Mutating a nanobody against a pyridoxamine 5'-phosphate oxidase domain protein

The target was a pyridoxamine 5'-phosphate oxidase N-terminal domain-containing protein from Pseudomonadota, possibly just one domain of it.

Target sequence: MPEAHMARVRELLAGHSTITLATVHEGHSWAAAVFYASDADLNLYFVSDLKTRHGRDLHHDARVTGAVNHDVSTWGEVIGLQIEGRAVVLEGEGRLNALDTYLKKFPDVQRLFDKPKDASERVIAERLQRAPFWRLTPSWLRLIDSTKGFGWKWETPLPL

Starting nanobody: QVQLVESGGGLVQAGDSLRLSCAASGRTKFITLMAWFRQAPGKEREFVAAINWLDGGTYYADSVRGRFTISKDNAKNTVNLRMNSLKSEDTAIYYCAADLLGLVGDGFKPSDFLYWGQGTQVTVSS

Predicted complex (target, then binder):
Amino acid sequence: MPEAHMARVRELLAGHSTITLATVHEGHSWAAAVFYASDADLNLYFVSDLKTRHGRDLHHDARVTGAVNHDVSTWGEVIGLQIEGRAVVLEGEGRLNALDTYLKKFPDVQRLFDKPKDASERVIAERLQRAPFWRLTPSWLRLIDSTKGFGWKWETPLPL
Amino acid sequence: QVQLVESGGGLVQAGDSLRLSCAASGRTKFITLMAWFRQAPGKEREFVAAINWLDGGTYYADSVRGRFTISKDNAKNTVNLRMNSLKSEDTAIYYCAADLLGLVGDGFKPSDFLYWGQGTQVTVSS
């Protein structure tokens, strides 16, 4: 059932902390991993400075793919998600929503942001308050789950 | 808090190799980048090399590219700097630094890093 597969996708996204992004600029590809948080529509929110290579690539061409995978030692344990979409930097209410979503996923960061314990944490909180947040809006995904059988996958365009 | 401890410094001859290590402890869960900087007498602290903790991507100052190799050991929460073909110009105190949460850009300025080790001396004699 598509609802069950989507529930599995949401569970996988909630249970992982990083995504590897693949970006492209002028025919050159790049890969970079970021921490992320997701919402119910499978938007992925991440913080990254605008001057990173993946940030510069996305500024020129918002098209992006991403992968979230377990680190496994056998092929029968492979579980992962491949996502295609667009990533853009957020402003205004969109940024505030991304920050809120991000903090909810990472309670240690939420605590640091709300109640910094010392000068170092206050600087981190201030930098996070001003940091660029990005949204990856998915347009296609593929779920791979080897526990359901060798070569098992489920794919769908998004939104449903 | 993140604590960073460097080791491996020492006195070597020009042309020799040396390996530095930096062990991270404490709140290491959100480390996104580990970097090496160095400071020669009378000079400002300058960038040497960095490694992205999440994807393993590496960055080098032009003066060390091809001679130095940065690597990481996730199991030990350590970053290493293999320094080959050492020159007298490489003499400096080498410092380990860390970024959390992806807040440092590709500029690698010392002022962008909040967590630093105490440093380890590398001396290269002729």

The site on the target combined strand residues such as Ala33, Phe35 and Val47, a loop around Lys51, and helical residues such as Val109, Ile124 and Arg127. Numbering runs sequentially along each chain rather than by an antibody scheme. Every structure and binding effect described here was predicted by computation, and none was measured.

Each mutant of the 126-residue binder was made from the best design so far, called the parent, and compared with it.

1. In this binder, leucine in place of Phe30, serine in place of Asp55 and phenylalanine in place of Leu103 sharply reduced predicted binding. In the parent, Phe30 lay against the target's Phe35, Phe106 and Val109, Asp55 hydrogen-bonded to the target's Ala33 backbone, and Leu103 made only glancing contacts. The mutant could not be placed reliably, leaving the cause unresolved.

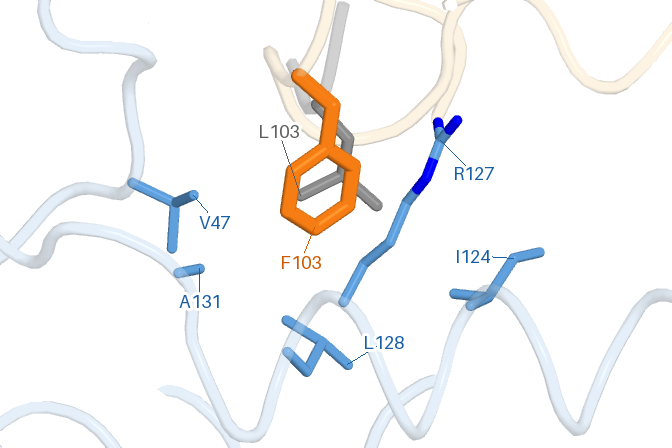
Phenylalanine in place of Leu103 near target Val47, Ile124, Arg127, Leu128 and Ala131, with the old side chain gray, the new one orange and target residues blue. In every panel, a dashed line is a polar contact in that particular model; a bond that most other predictions lack is treated as absent in the text.

2. The next mutant had glutamate in place of Ser111. Relative to the parent, its predicted affinity was essentially unchanged. This CDR3 serine had no steady partner, whereas glutamate hydrogen-bonded to the target's Arg127. The bond used the binder's backbone rather than the added charge, and the mutation was not kept.

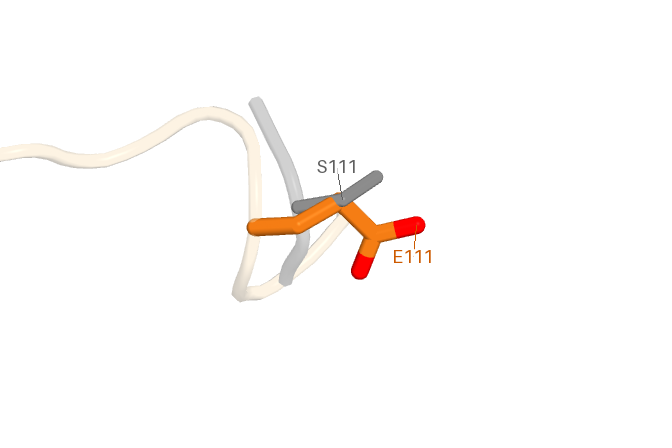
Glutamate in place of Ser111, with no target residue near enough to draw.

3. Taken together, histidine in place of Arg27, phenylalanine in place of Leu54 and glutamate in place of Gly105 were predicted to disfavor binding strongly. Arg27 had sat near the target's like-charged Arg111, Leu54 had nestled against target Thr18 and Ala33 through Phe35, and Gly105 had grazed target Asp49 and Thr52. No dependable complex emerged. Crowding at the strand or repulsion from Asp49 may have outweighed any relief near Arg111.

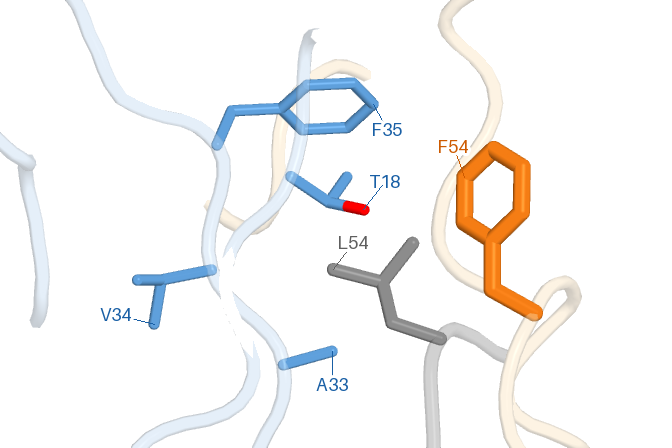
Phenylalanine in place of Leu54, with target Thr18, Ala33, Val34 and Phe35.

4. The mutant with isoleucine in place of Leu103 and glutamate in place of Asp106 was predicted to be a far weaker binder than the parent. Asp106 had rested on the target's Thr52 and formed a salt bridge with its Arg56. Even conservative mutations alter branching or reach, which may have mattered here, but the mutant's position was too uncertain to tell.

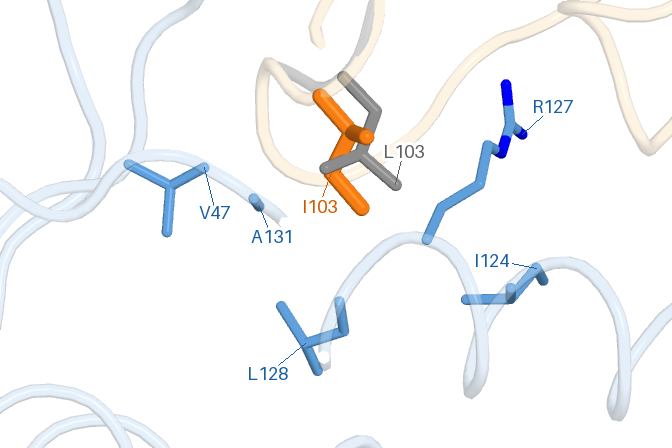
Isoleucine in place of Leu103, with target Val47, Ile124, Arg127, Leu128 and Ala131.

5. Judged against the parent, the mutant with valine in place of Phe30 and lysine in place of Leu101 had a looser predicted hold. Both original residues touched the target's Val109. No trustworthy arrangement was found, but shrinking one hydrophobic side chain and charging the other plausibly suited this nonpolar patch poorly.

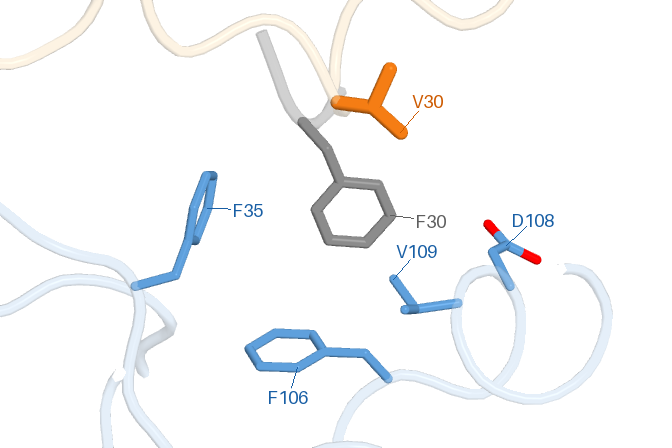
Valine in place of Phe30, laid onto the parent's pose, with target Phe35, Phe106, Asp108 and Val109.

6. In this binder, leucine in place of Phe30, phenylalanine in place of Leu54 and tyrosine in place of Leu101 greatly reduced computed binding. The original residues, one from each CDR, together covered the target's Phe35 and Val109. The mutant had no clear binding mode. Since the replacements remained largely hydrophobic, shape may have been the problem.

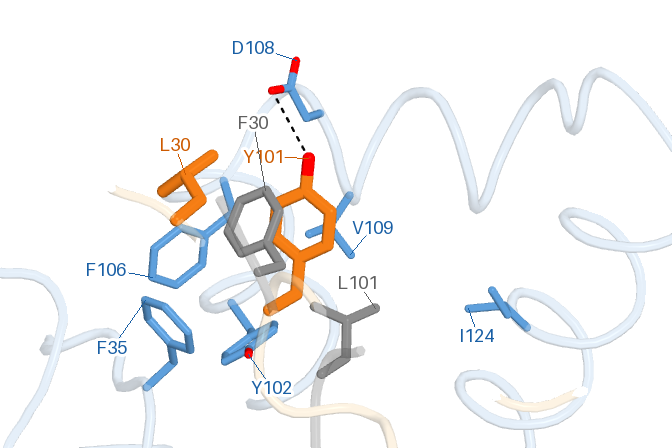
Tyrosine in place of Leu101 and leucine in place of Phe30, with target residues including Phe35, Phe106 and Val109.

7. Next came serine in place of Val104, serine in place of Gly105 and valine in place of Leu114. Predicted affinity was raised relative to the parent. Val104 had lacked a steady contact and Gly105 had only brushed the target's Asp49 and Thr52; both serines now lightly touched that polar pair. Val114 retained leucine's contact with target Ile124 and met Ser120 instead of Val123. Elsewhere, the binder's Asp99 gained a salt bridge to target Arg127, and its Leu103 and Tyr115 gained packing, suggesting that CDR3 had settled more closely. All three mutations were carried forward.

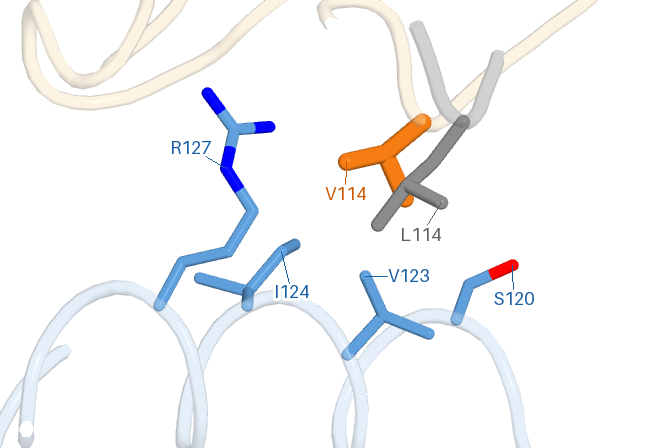
Valine in place of Leu114, with target Ser120, Val123, Ile124 and Arg127.

8. Taken as a pair, arginine in place of Leu33 and valine in place of Leu100 appeared to favor modelled binding. Binder position 33 had no steady target contact before or after. Val100 packed against the target's Ile124, which leucine had only skimmed. That closer hydrophobic fit might explain the gain, although neither mutation was tested alone. This mutant became the parent.

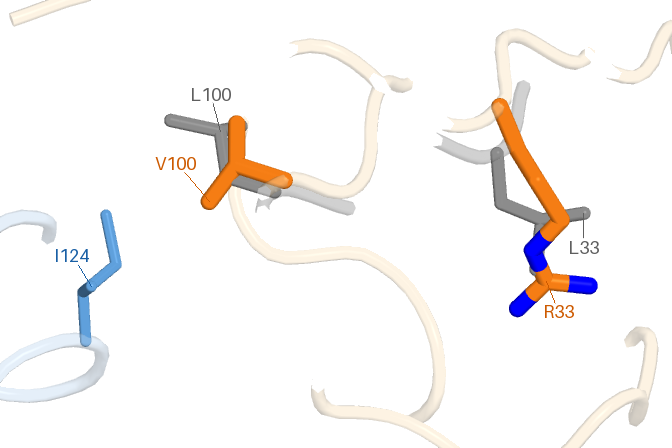
Valine in place of Leu100 and arginine in place of Leu33, with target Ile124.

9. The mutant with valine in place of Ser104 and glutamine in place of Val114 was a much weaker predicted binder than the parent. The restored valine leaned on target Arg127, which serine had only grazed. Gln114 kept contact with target Ile124, but traded packing on Ser120 and Val123 of that helix for a backbone hydrogen bond to Ser120. The binder's Asp106 also lost its grip on target Thr52 and Arg53, so the cost may have spread along CDR3.

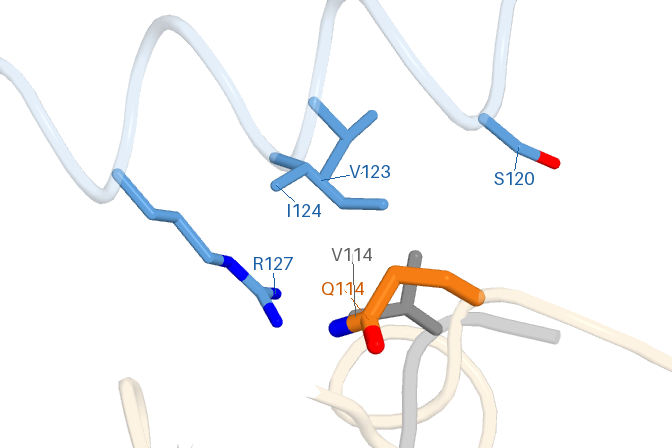
Glutamine in place of Val114, with target Ser120, Val123, Ile124 and Arg127.

10. Compared with the parent, arginine in place of Gly102 gave a far looser computed hold. Glycine had lightly touched the target's Val47, Ser48 and Asp49. Arginine packed against Ser48 and hydrogen-bonded with the target backbone at Ala33 and Asp49, while the binder's Lys29 lost a bond to target Ser17. These contacts, mostly gains, did not explain the decline; fitting a bulky charge into glycine's space may have been costly.

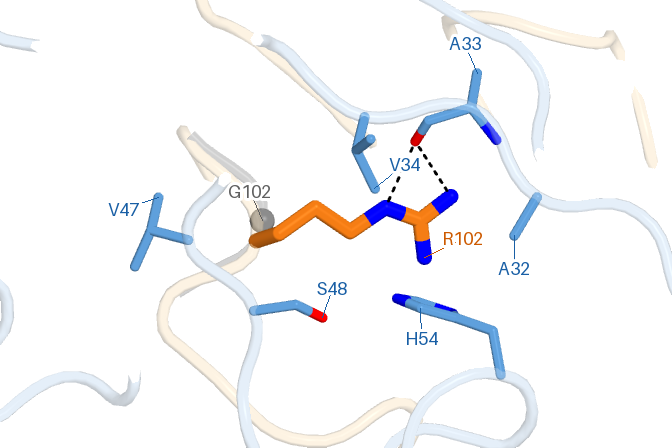
Arginine in place of Gly102, with target residues including Ala33, Val47 and Ser48.

11. In this binder, phenylalanine in place of Leu101, histidine in place of Asp106 and isoleucine in place of Tyr115 cut predicted binding severely. Leu101 had contacted target Val109 and Leu128, Asp106 target Thr52 and Arg53, and Tyr115 target Ser120 and Ile124. With separate parts of the interface altered and no reliable structure, no single mutation could be blamed.

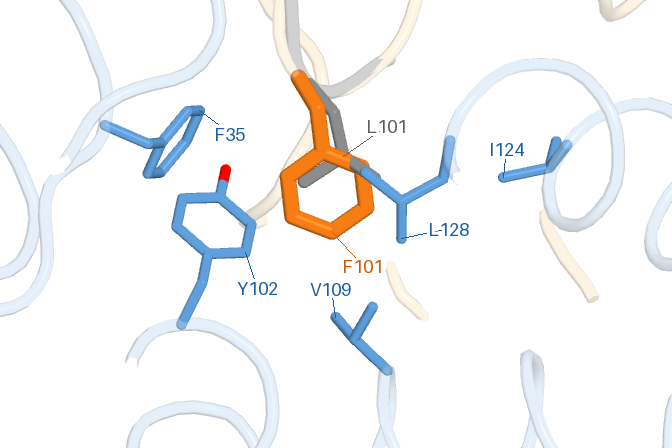
Phenylalanine in place of Leu101, with target Phe35, Tyr102, Val109, Ile124 and Leu128.

12. Another mutant carried serine in place of Arg27, tryptophan in place of Leu101 and alanine in place of Ser111. Its expected affinity fell far below the parent's. Arg27 had lain against target Asp108, and the Ser111 backbone had bonded to target Arg127. The new contacts could not be established, but tryptophan may have overfilled leucine's place by the target's Val109 and Leu128.

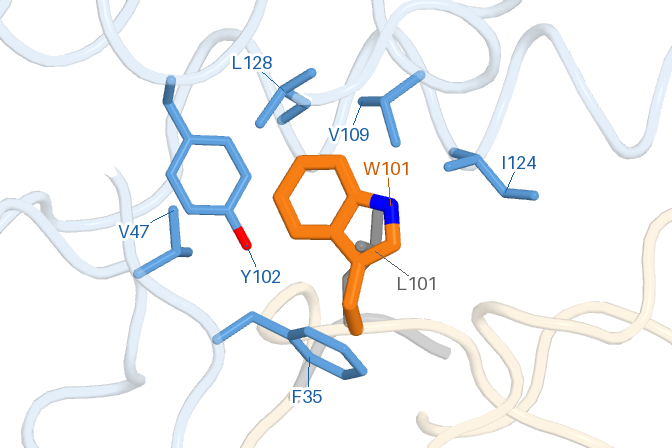
Tryptophan in place of Leu101, with target residues including Phe35, Val109 and Leu128.

13. Taken on its own, aspartate in place of Gly107 was predicted to favor binding. Glycine had no steady partner, whereas aspartate formed a salt bridge with the target's Lys51, the likeliest source of the gain. The binder's Ser105 also settled against target Asp49 and its CDR2 gained strand contacts, although its Lys29 and Leu103 lost contacts with target Ser17 and Val47, respectively. The mutation was kept.

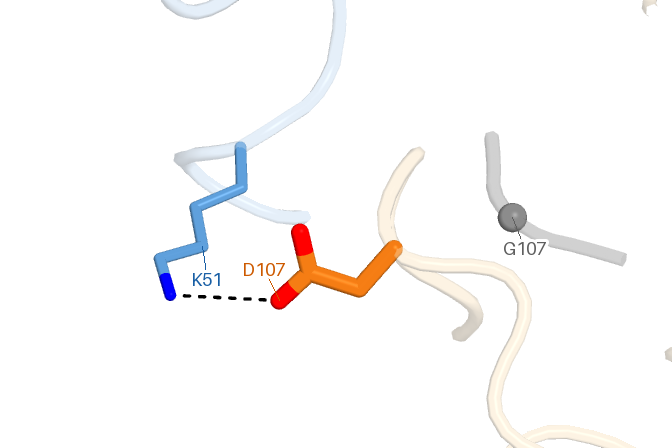
Aspartate in place of Gly107, with target Lys51.

14. The mutant with tryptophan in place of Leu103 and aspartate in place of Ser111 was computed to bind far more weakly than the parent. Leu103 had packed against target Arg127 and Leu128, with a backbone hydrogen bond to Arg127. Tryptophan instead lay toward the target's Ala32 through Val34 and the loop at Ser48, while Asp111 lost serine's faint contact with Arg127. Leaving the helix may have cost more than the new contacts returned.

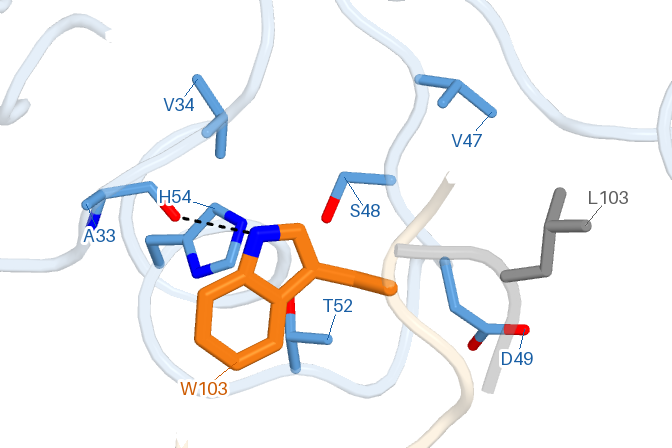
Tryptophan in place of Leu103, with target residues including Ala33, Val34, Ser48 and Asp49.

15. Judged against the parent, the mutant with serine in place of Asn52 and methionine in place of Trp53 had a firmer predicted hold. Neither CDR2 position touched the target steadily before or after, so the contacts offered no explanation. Both mutations passed into the new parent.

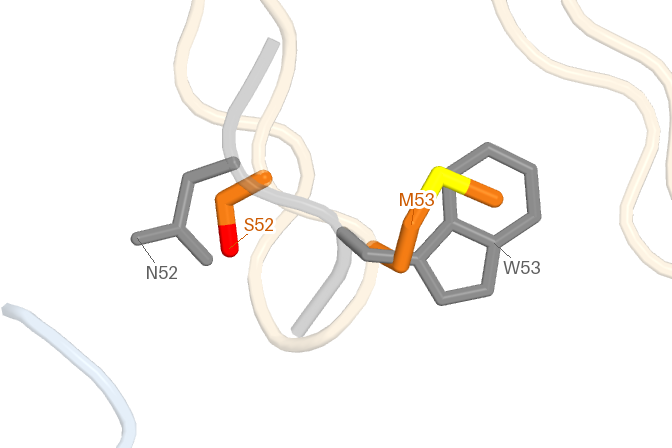
Serine in place of Asn52 and methionine in place of Trp53, with no target residue near enough to draw.

16. In this binder, methionine in place of Gly102 did not appreciably alter predicted binding. Where glycine had made only faint contacts, methionine packed against the target's Val47, Arg127, Leu128 and Ala131. However, the binder's Leu103 gave up Arg127 and Leu128 for target Val47 and Ser48. One hydrophobic residue apparently took over its neighbor's role, and the parent was retained.

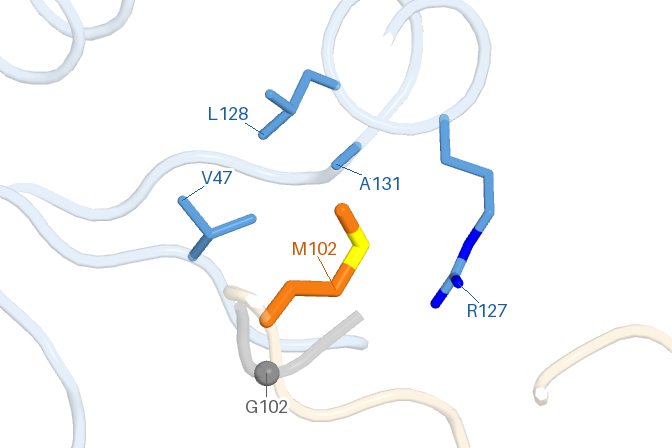
Methionine in place of Gly102, with target Val47, Arg127, Leu128 and Ala131.

17. The next mutation was asparagine in place of Asp99. Modelled affinity stayed about level with the parent's. The salt bridge to target Arg127 faded to a light touch, but new contacts, including a backbone hydrogen bond between binder Gly102 and target Asp49, may have compensated. Aspartate stayed.

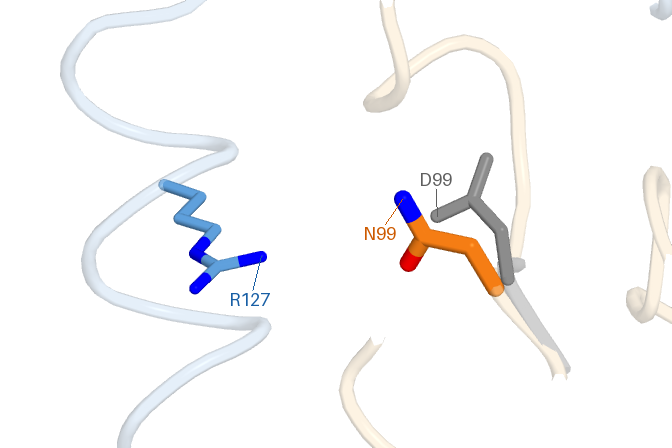
Asparagine in place of Asp99, with target Arg127.

18. Taken together, isoleucine in place of Leu54, isoleucine in place of Leu103 and asparagine in place of Asp112 were predicted to disfavor binding heavily. Ile54 lost leucine's contacts with target Thr18 and Val34. Ile103 reached target Val47 and Ala131 but lost Leu128 and the hydrogen bond to Arg127, whereas Asn112 preserved its backbone bond to that arginine. The binder's Phe30 also left target Phe35 and Phe106. Isoleucine branches nearer the backbone than leucine, which may have spoiled the fit at either position.

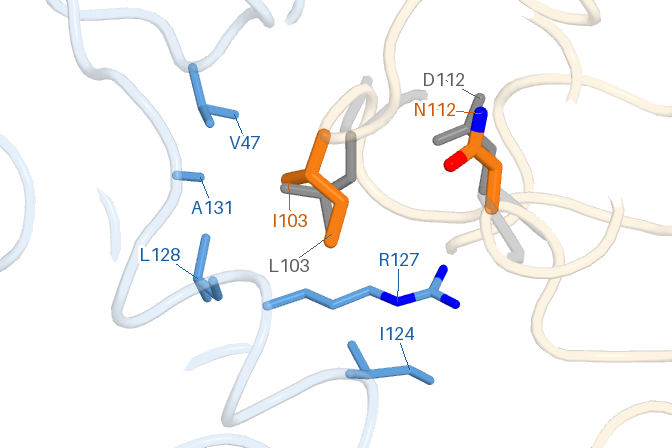
Isoleucine in place of Leu103 and asparagine in place of Asp112, with target residues including Val47, Arg127 and Leu128.

The best design was mutant 15, predicted to bind far better than the starting nanobody. It carried Arg33, Ser52, Met53, Val100, Ser104, Ser105, Asp107 and Val114.

Final sequence: QVQLVESGGGLVQAGDSLRLSCAASGRTKFITRMAWFRQAPGKEREFVAAISMLDGGTYYADSVRGRFTISKDNAKNTVNLRMNSLKSEDTAIYYCAADVLGLSSDDFKPSDFVYWGQGTQVTVSS

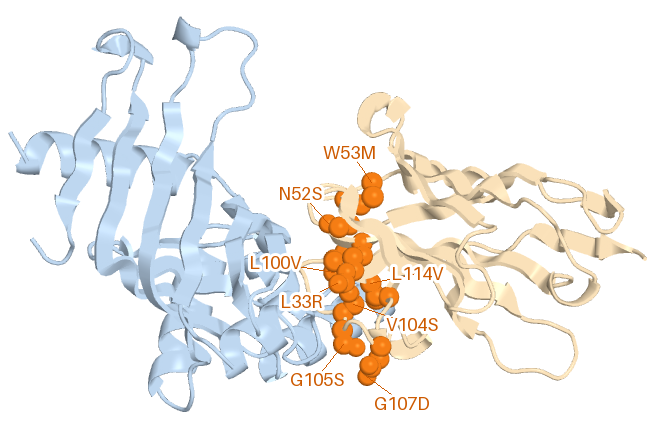
The final complex, with the target pale blue, the binder pale orange and side chains that differ from the start as orange spheres.

For this target, the predictions favored closely fitted hydrophobic side chains: binder Phe30 and Leu101 around target Val109, binder Leu54 on the strand bearing target Phe35, binder Leu103 against target Arg127 and Leu128, and binder Val100, Val114 and Tyr115 around target Ile124. Beside the target's Lys51 loop, they favored small polar and acidic binder residues: Ser104 and Ser105, which arrived in a group, the original Asp106, and Asp107, the only gain traced to a single mutation. The binder's Asp55 added a hydrogen bond to the target's strand, while its Asp99 salt bridge appeared dispensable.

The predictions argued against arginine at binder position 102, where methionine was tolerated. They also favored leaving the binder's Phe30, Leu54, Leu101, Leu103 and Asp106 alone: every mutant that altered one fared worse, even with similar side chains, although each carried other mutations too.